Shaping a nanobody against a PhnB-like protein

A histidine sits on a strand of the target, a PhnB-like domain-containing protein, with methionines for neighbors. Its ring can both pack and hydrogen bond, while their flexible side chains offer a greasy surface. Here a nanobody is changed step by step against this site, and each variant is compared with the best design so far, the template. All structures and outcomes are computed predictions about the interface, and none is measured.

Target sequence: MAPLLNPYLNFDGNAREAMEYYKEVFGGDLNLHTFGEMGGGAGQEYADKIMHGMLTTPDGFTIMGSDGPPGMEYASGNNFAVSLSGEEEDTLRRYWEKLSDGGQVSVPLERQMWGDVFGMCTDRFGVPWMVNISTPQG

Starting nanobody: EVQLVESGGGLVQTGGSLRLSCTASGSISGFGYIGWYRQVPGTQYELVAGIYKGYYKLYEDSVKGRFTISRDNAKNTLYLQMNSLKPEDTGMYYCAGLNPLTNELSWGQGTQVTVSS

Here is the predicted structure of the unmutated complex.
């Protein structure tokens, strides 16, 4: 089996909301496991936090995510982005619209000098995204 | 499919120690989330101690300072060192792990720990 590469996103207590949002953006099947799943976890604040979440999209990619364990310091990074690229303009523009909604756009989704339509944003959960829409090469 | 088998349970007096082992039939490093859980009959399972994402150790408040979780990837074994045992630590102890790449959840069959007064 060939190796797989999937983004694994860390959240500071709101992974459920974030992963459900990504299901709204991309569609697909979302499966969440909580820290309290084995013992029911009722009444414990972190028991409902996400130990592991997995979204498998109709486009065939996977997004994983979780909340940090108690005591882990959360820090947003500026040294990466999750890149969405392809030739399916309507789909990629729809993803862009949803991801940038409520977030911060650093590069508007516009045609660039190299010919592609490109944009960058940070979504409402602090995850940085790039979208690149290329013209079919024929 | 990876199977988990617990051992090391038994009867011990208050203040005593036990070391539980959980041996996997395959690579234990494939469990990104693996831990020890316990149940007193008629109650829900509770997390006792876990190793998350390979290095984050989590302990239930009542066992902090008394229990130590560890694993040995070469032996495919997860350990729980239990010191200063109390009667309230009595229960069936289970090893459980989640493979985040397949989303498969594996449980052991359990090992009984009984702490007498």
């Amino acid at each position: 089996m060939a190796p797989l590469l999937n983004p694994y996103l860390n959240f500071d207590g709101n992974a459920r909301e974030a992963m459900e949002y990504y299901k709204e953006v991309f569609g697909g099947d979302l499966n969440l496991h909580t820290f309290g799943e084995m013992g029911g976890g009722a009444g414990q604040e972190y028991a409902d936090k996400i130990m592991h979440g997995m979204l498998t999209t109709p486009d065939g990619f996977t997004i994983m995510g979780s909340d940090g364990p108690p005591g882990m310091e959360y820090a947003s990074g500026n040294n990466f982005a999750v890149s969405l690229s392809g030739e399916e303009e309507d789909t990629l523009r729809r993803y862009w619209e949803k991801l940038s909604d409520g977030g911060q756009v650093s590069v508007p989704l516009e045609r660039q000098m190299w010919g592609d339509v490109f944009g960058m944003c940070t979504d409402r959960f602090g995850v940085p995204w790039m979208v690149n829409i290329s013209t079919p090469q024929g | 499919e990876v199977q988990l088998v617990e051992s090391g349970g038994g009867l011990v007096q208050t203040g005593g120690s036990l070391r539980l082992s959980c041996t996997a039939s395959g690579s234990i490093s494939g469990f990104g989330y693996i831990g020890w859980y316990r149940q007193v009959p008629g109650t829900q399972y509770e997390l006792v101690a876990g190793i998350y994402k390979g290095y984050y150790k989590l302990y239930e408040d009542s066992v902090k300072g008394r229990f130590t979780i560890s694993r040995d990837n070469a032996k495919n074994t997860l350990y729980l060192q239990m010191n200063s045992l109390k009667p309230e630590d009595t229960g069936m102890y289970y090893c459980a792990g989640l493979n985040p790449l397949t989303n498969e959840l594996s449980w052991g069959q359990g090992t009984q720990v009984t702490v007498s007064s």

Residues are numbered sequentially along each chain, not by an antibody scheme. CDR1, CDR2 and CDR3 are the nanobody's binding loops.

The first variant makes Y52S and Y56I in CDR2. The starting design has no reliable pose, so what these tyrosines touch is unknown. The variant is predicted to bind worse. It cannot be placed confidently either, leaving no contacts to explain the result.

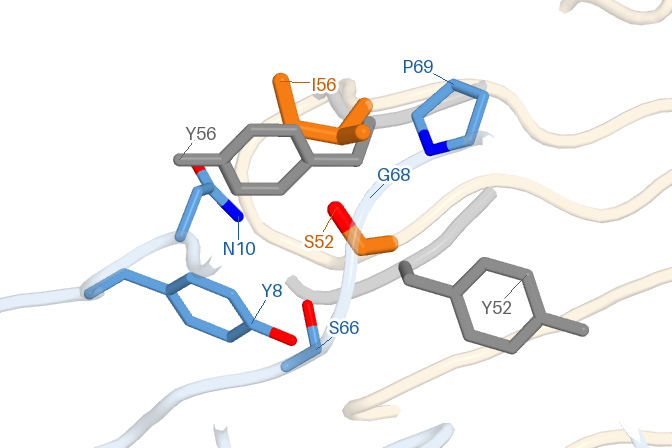
Y52S and Y56I near target Y8, N10 and P69, with the old binder laid onto the new pose, old side chains gray, new ones orange and target residues blue. In every panel, a dashed line is a polar contact in that particular model; only those that persist from model to model count as bonds in the text.

Y33F removes the hydroxyl from a CDR1 tyrosine whose contacts are likewise unknown. This variant is predicted to bind better and becomes the template. A credible pose emerges, with binder F33 against target F35 and M51. A plain ring probably suits these hydrophobic partners, since burying a hydroxyl is costly unless it finds a hydrogen bond.

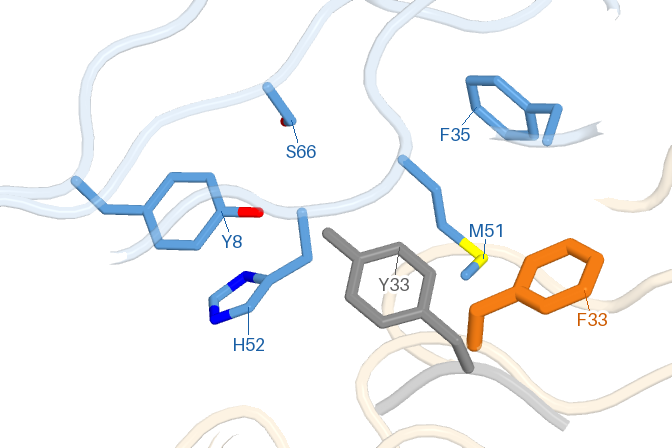
Y33F with target F35, M51 and H52.

L58M replaces a CDR2 leucine resting on target Y46 and P69. Predicted binding improves, and the change is kept. The methionine retains those partners and also reaches target F35, perhaps because it is longer and more flexible. Nearby, binder Y52 gains a hydrogen bond to target N10.

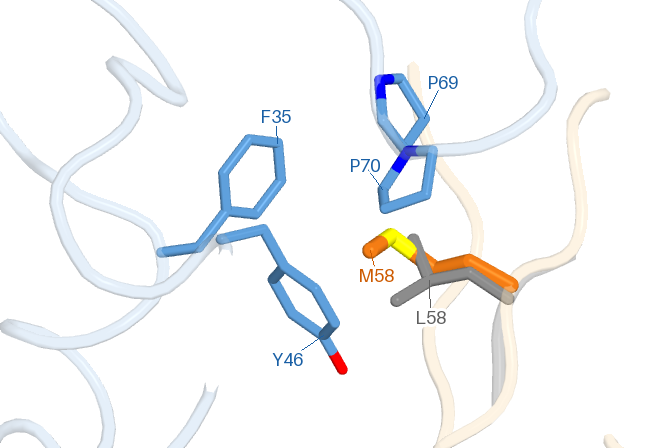
L58M with target F35, Y46 and P69.

P100K changes a CDR3 proline that lies against target H52 and hydrogen bonds to it through its own backbone. The variant is predicted to bind worse. The lysine only grazes target H52 and M64, and the pose shifts. Binder F33 and Y37 lose target F35, and binder Y52 loses target N10. In exchange, binder Y37 and Y52 bond to the backbones of target M38 and M51, and binder L47 meets target G39. Weaker packing at the histidine may account for the setback.

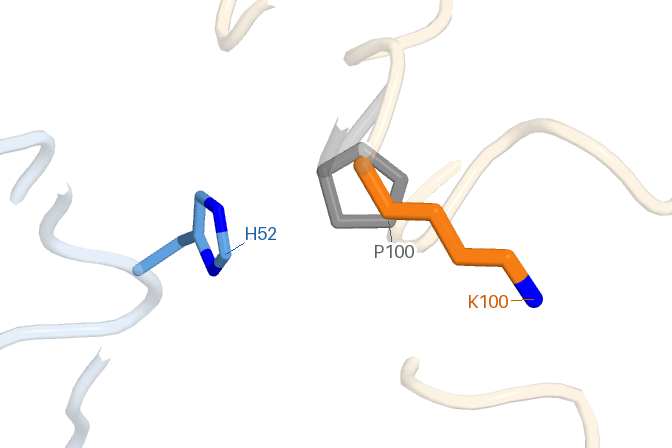
P100K beside target H52.

Y52T shortens a CDR2 tyrosine that contacts target F35, G68, P69 and M72 and hydrogen bonds to target N10, S66 and the D67 backbone. Predicted binding is far worse, and no dependable pose remains. Threonine has a hydroxyl too, but presumably lacks the reach and surface of the ring.

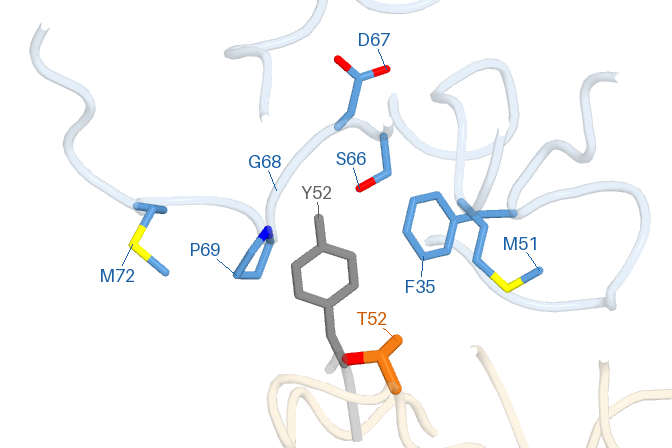
Y52T with target F35, S66, D67 and P69.

The next variant pairs G54D, at a CDR2 glycine with no steady contact, with P100K, at the proline on target H52. It is predicted to bind worse. The aspartate finds no lasting partner, and the lysine keeps the backbone bond but not the packing. The pose shifts as it does with P100K alone, suggesting the same cause.

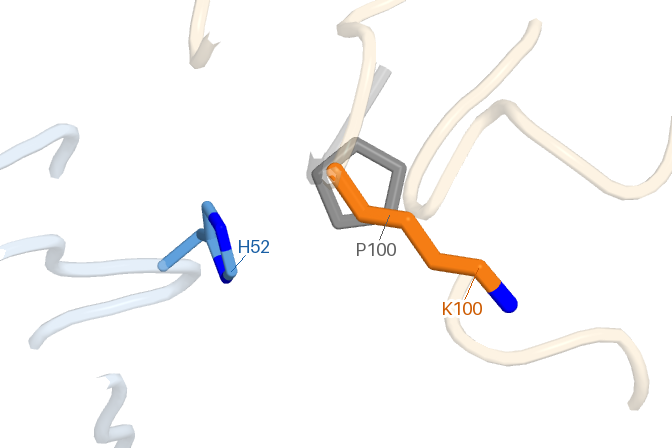
P100K, from the paired variant, beside target H52.

G32V, P100K and L101N come together. In the template, G32 in CDR1 has no consistent contact, P100 sits on target H52, and L101 in CDR3 just brushes target M54 and M64. The combination is predicted to bind better, and all three changes enter the template. Binder V32 now leans on target H52, binder K100 lies against target Y8 and M64 while keeping its backbone bond, and binder N101 meets target L4. The pose shifts as in the earlier lysine variants, so the shift alone does not explain the gain. Valine may replace the proline's packing on the histidine, but its effect cannot be separated from that of L101N.

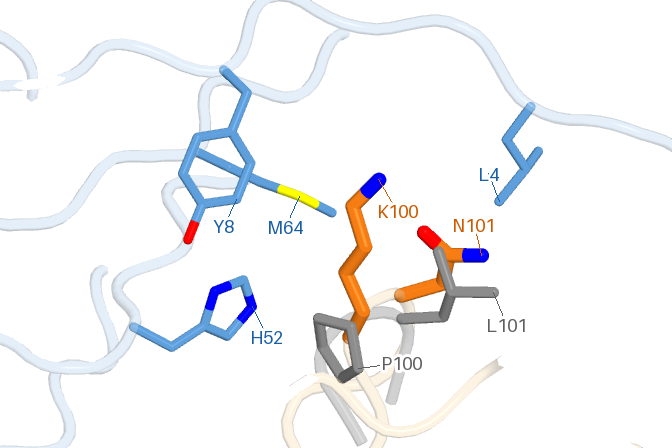
P100K and L101N with target L4, Y8, H52 and M64.

M58E puts a charge in place of the CDR2 methionine, which in the shifted pose touches target G40. Predicted binding is about the same, so methionine stays. The glutamate keeps that contact and hydrogen bonds to the backbone of target G41 and A42, while binder Y56 picks up target P70. The new bonds may only repay the cost of drawing a charge out of water.

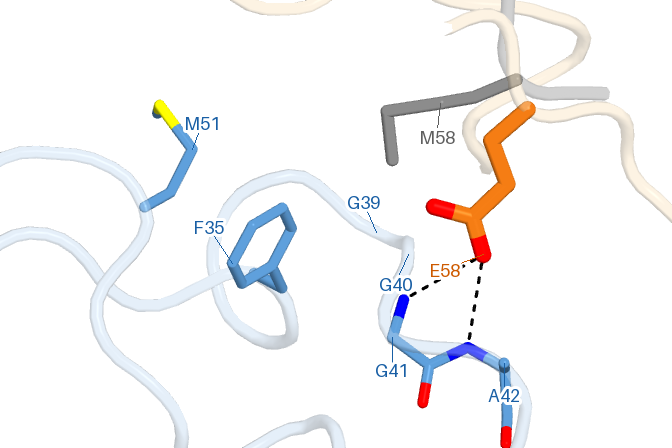
M58E with target G40, G41 and A42.

V32Q swaps the CDR1 valine on target H52 for a longer, polar residue. It is predicted to bind worse. Glutamine still touches the histidine and adds hydrogen bonds to target Y8 and the M51 backbone, so the contacts do not explain the loss. Burying its amide may cost more than those bonds return.

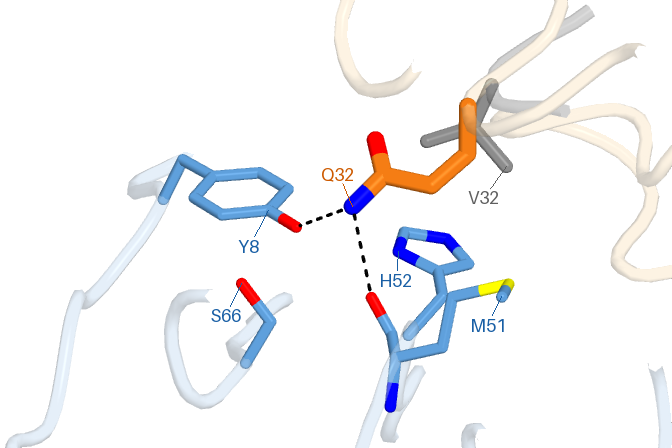
V32Q with target Y8, M51 and H52.

Y52T is now made in the shifted pose, where the tyrosine rests on target F35, M51 and P69 and bonds to the M51 backbone. The variant is predicted to bind worse. Threonine keeps only the packing against target M51. Binder Y56 gains target P70, apparently too little to make up for the ring.

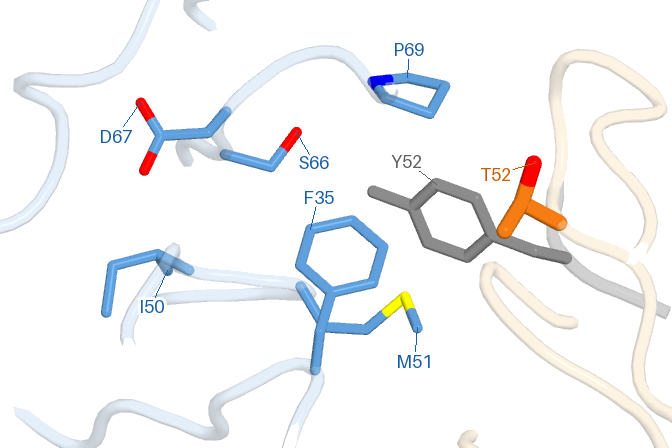
Y52T with target F35, M51 and P69.

Next, G54D is combined with L105I. The glycine has no stable partner, and the CDR3 leucine touches target M38. This variant is predicted to bind better, and both changes are carried forward. The isoleucine spans target H33 and M38, although binder N103 loses a hydrogen bond to that histidine. The aspartate makes no steady contact, so the added packing is a plausible explanation, but neither change is tested alone.

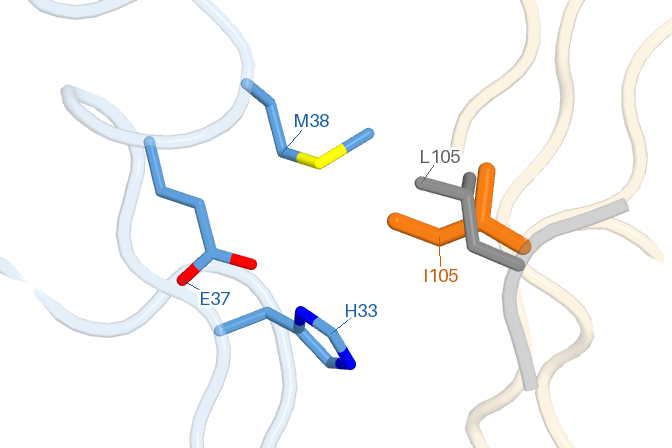
L105I with target H33, E37 and M38.

V32Y and N103S alter the valine on target H52 and a CDR3 asparagine that touches target M54 and hydrogen bonds with target N31 and H33. The pair is predicted to bind far worse. The tyrosine contacts target Y8 and H52, and the serine keeps the asparagine's partners, but binder K100 loses its hold on target Y8, H52 and M64. The bulky ring may crowd out the lysine, though the serine could share the blame.

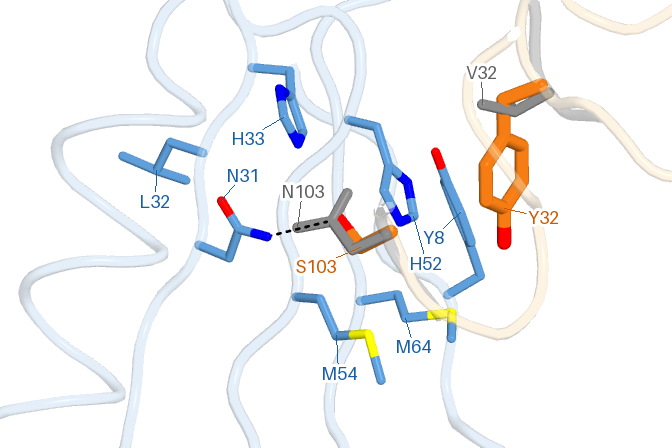
V32Y and N103S with target Y8, N31, H33 and H52.

K57L changes a CDR2 lysine with no persistent target contact. Predicted binding is essentially unchanged, and the template keeps lysine. Leucine finds no partner either, as expected for a position outside the interface.

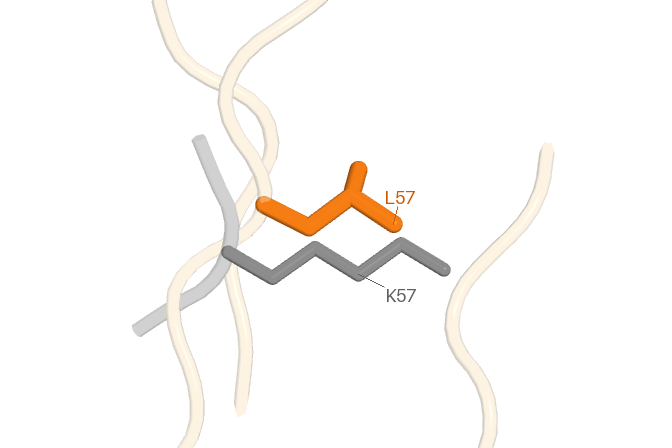
K57L, with no target residue close enough to draw.

Y52S and L98K replace the tyrosine on target F35, M51 and P69 and a CDR3 leucine nestled against target H33 and H52. The variant is predicted to bind far worse and has no trustworthy pose. Both changes remove hydrophobic packing surfaces, so either could be responsible.

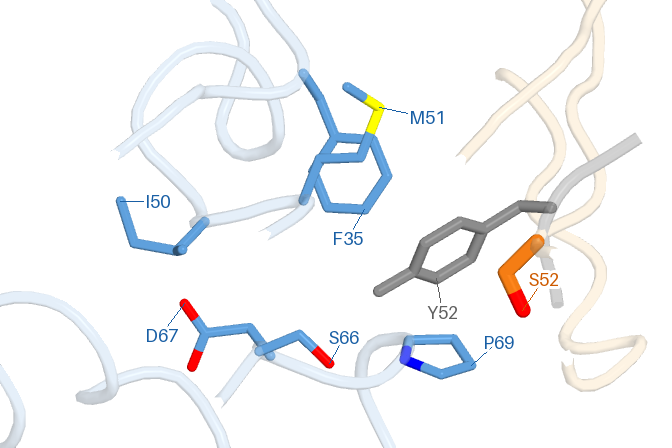
Y52S with target F35, M51 and P69.

L98K alone changes just the leucine on those histidines. Predicted binding is again far worse, and the nanobody cannot be reliably placed. This change is therefore enough to lose the pose, probably because it brings a charge into a closely packed spot.

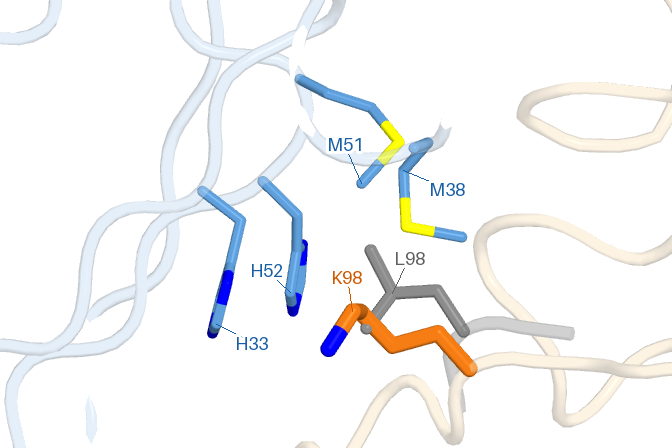
L98K with target H33, M38, M51 and H52.

Another variant makes Y55F, Y56L and L98Y. In CDR2, binder Y55 touches target M72 and binder Y56 covers target P69 and P70, while binder L98 sits on the histidines. It is predicted to bind far worse, with no convincing pose. Tyrosine may be too large for position 98, but the CDR2 changes may also contribute.

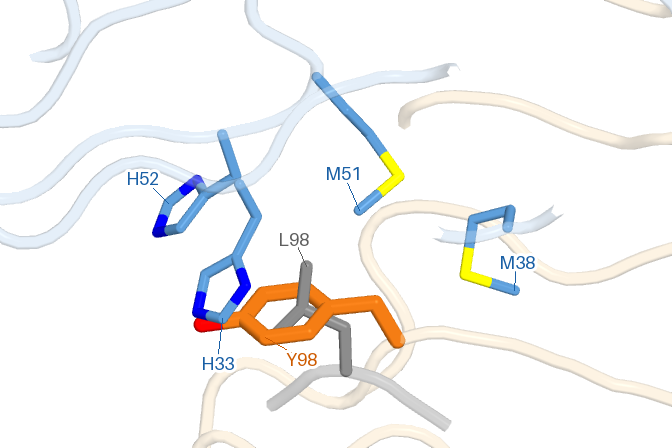
L98Y with target H33, M38, M51 and H52.

The best design overall carries G32V, Y33F, G54D, L58M, P100K, L101N and L105I. It is predicted to bind far better than the start, with moderate confidence in its modelled interface.

Final nanobody: EVQLVESGGGLVQTGGSLRLSCTASGSISGFVFIGWYRQVPGTQYELVAGIYKDYYKMYEDSVKGRFTISRDNAKNTLYLQMNSLKPEDTGMYYCAGLNKNTNEISWGQGTQVTVSS

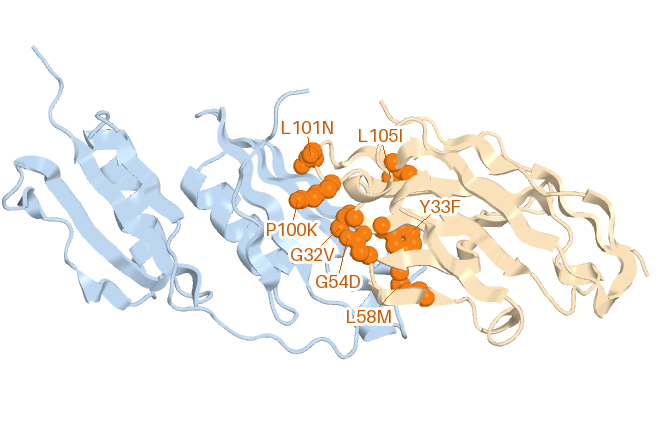
The final complex, with the target pale blue, the binder pale orange and side chains that differ from the start as orange spheres.

Against this target, the predictions favor hydrophobic packing edged with hydrogen bonds. The clearest preferences are phenylalanine at binder position 33, against target M38 and M51, tyrosine at 52, across target F35, M51 and P69, and leucine at 98, on target H33 and H52. Binder V32, K100 and N101 are favored as a set, covering target H52, Y8, M64 and L4, and an isoleucine at 105 fits against target H33 and M38. Binder Y37, K53 and N103 supply hydrogen bonds, and the rings of binder Y55 and Y56 cover the target loop at P69, P70 and M72, though none of these is tested alone.

The predictions argue against shrinking binder position 52, putting lysine at 98, placing a long polar residue at 32, or introducing K100 without its companions. Bulky rings at 32 and 98 are also suspect. Extra hydrogen bonds bring no predicted gain at 32 or 58, where hydrophobic side chains do at least as well.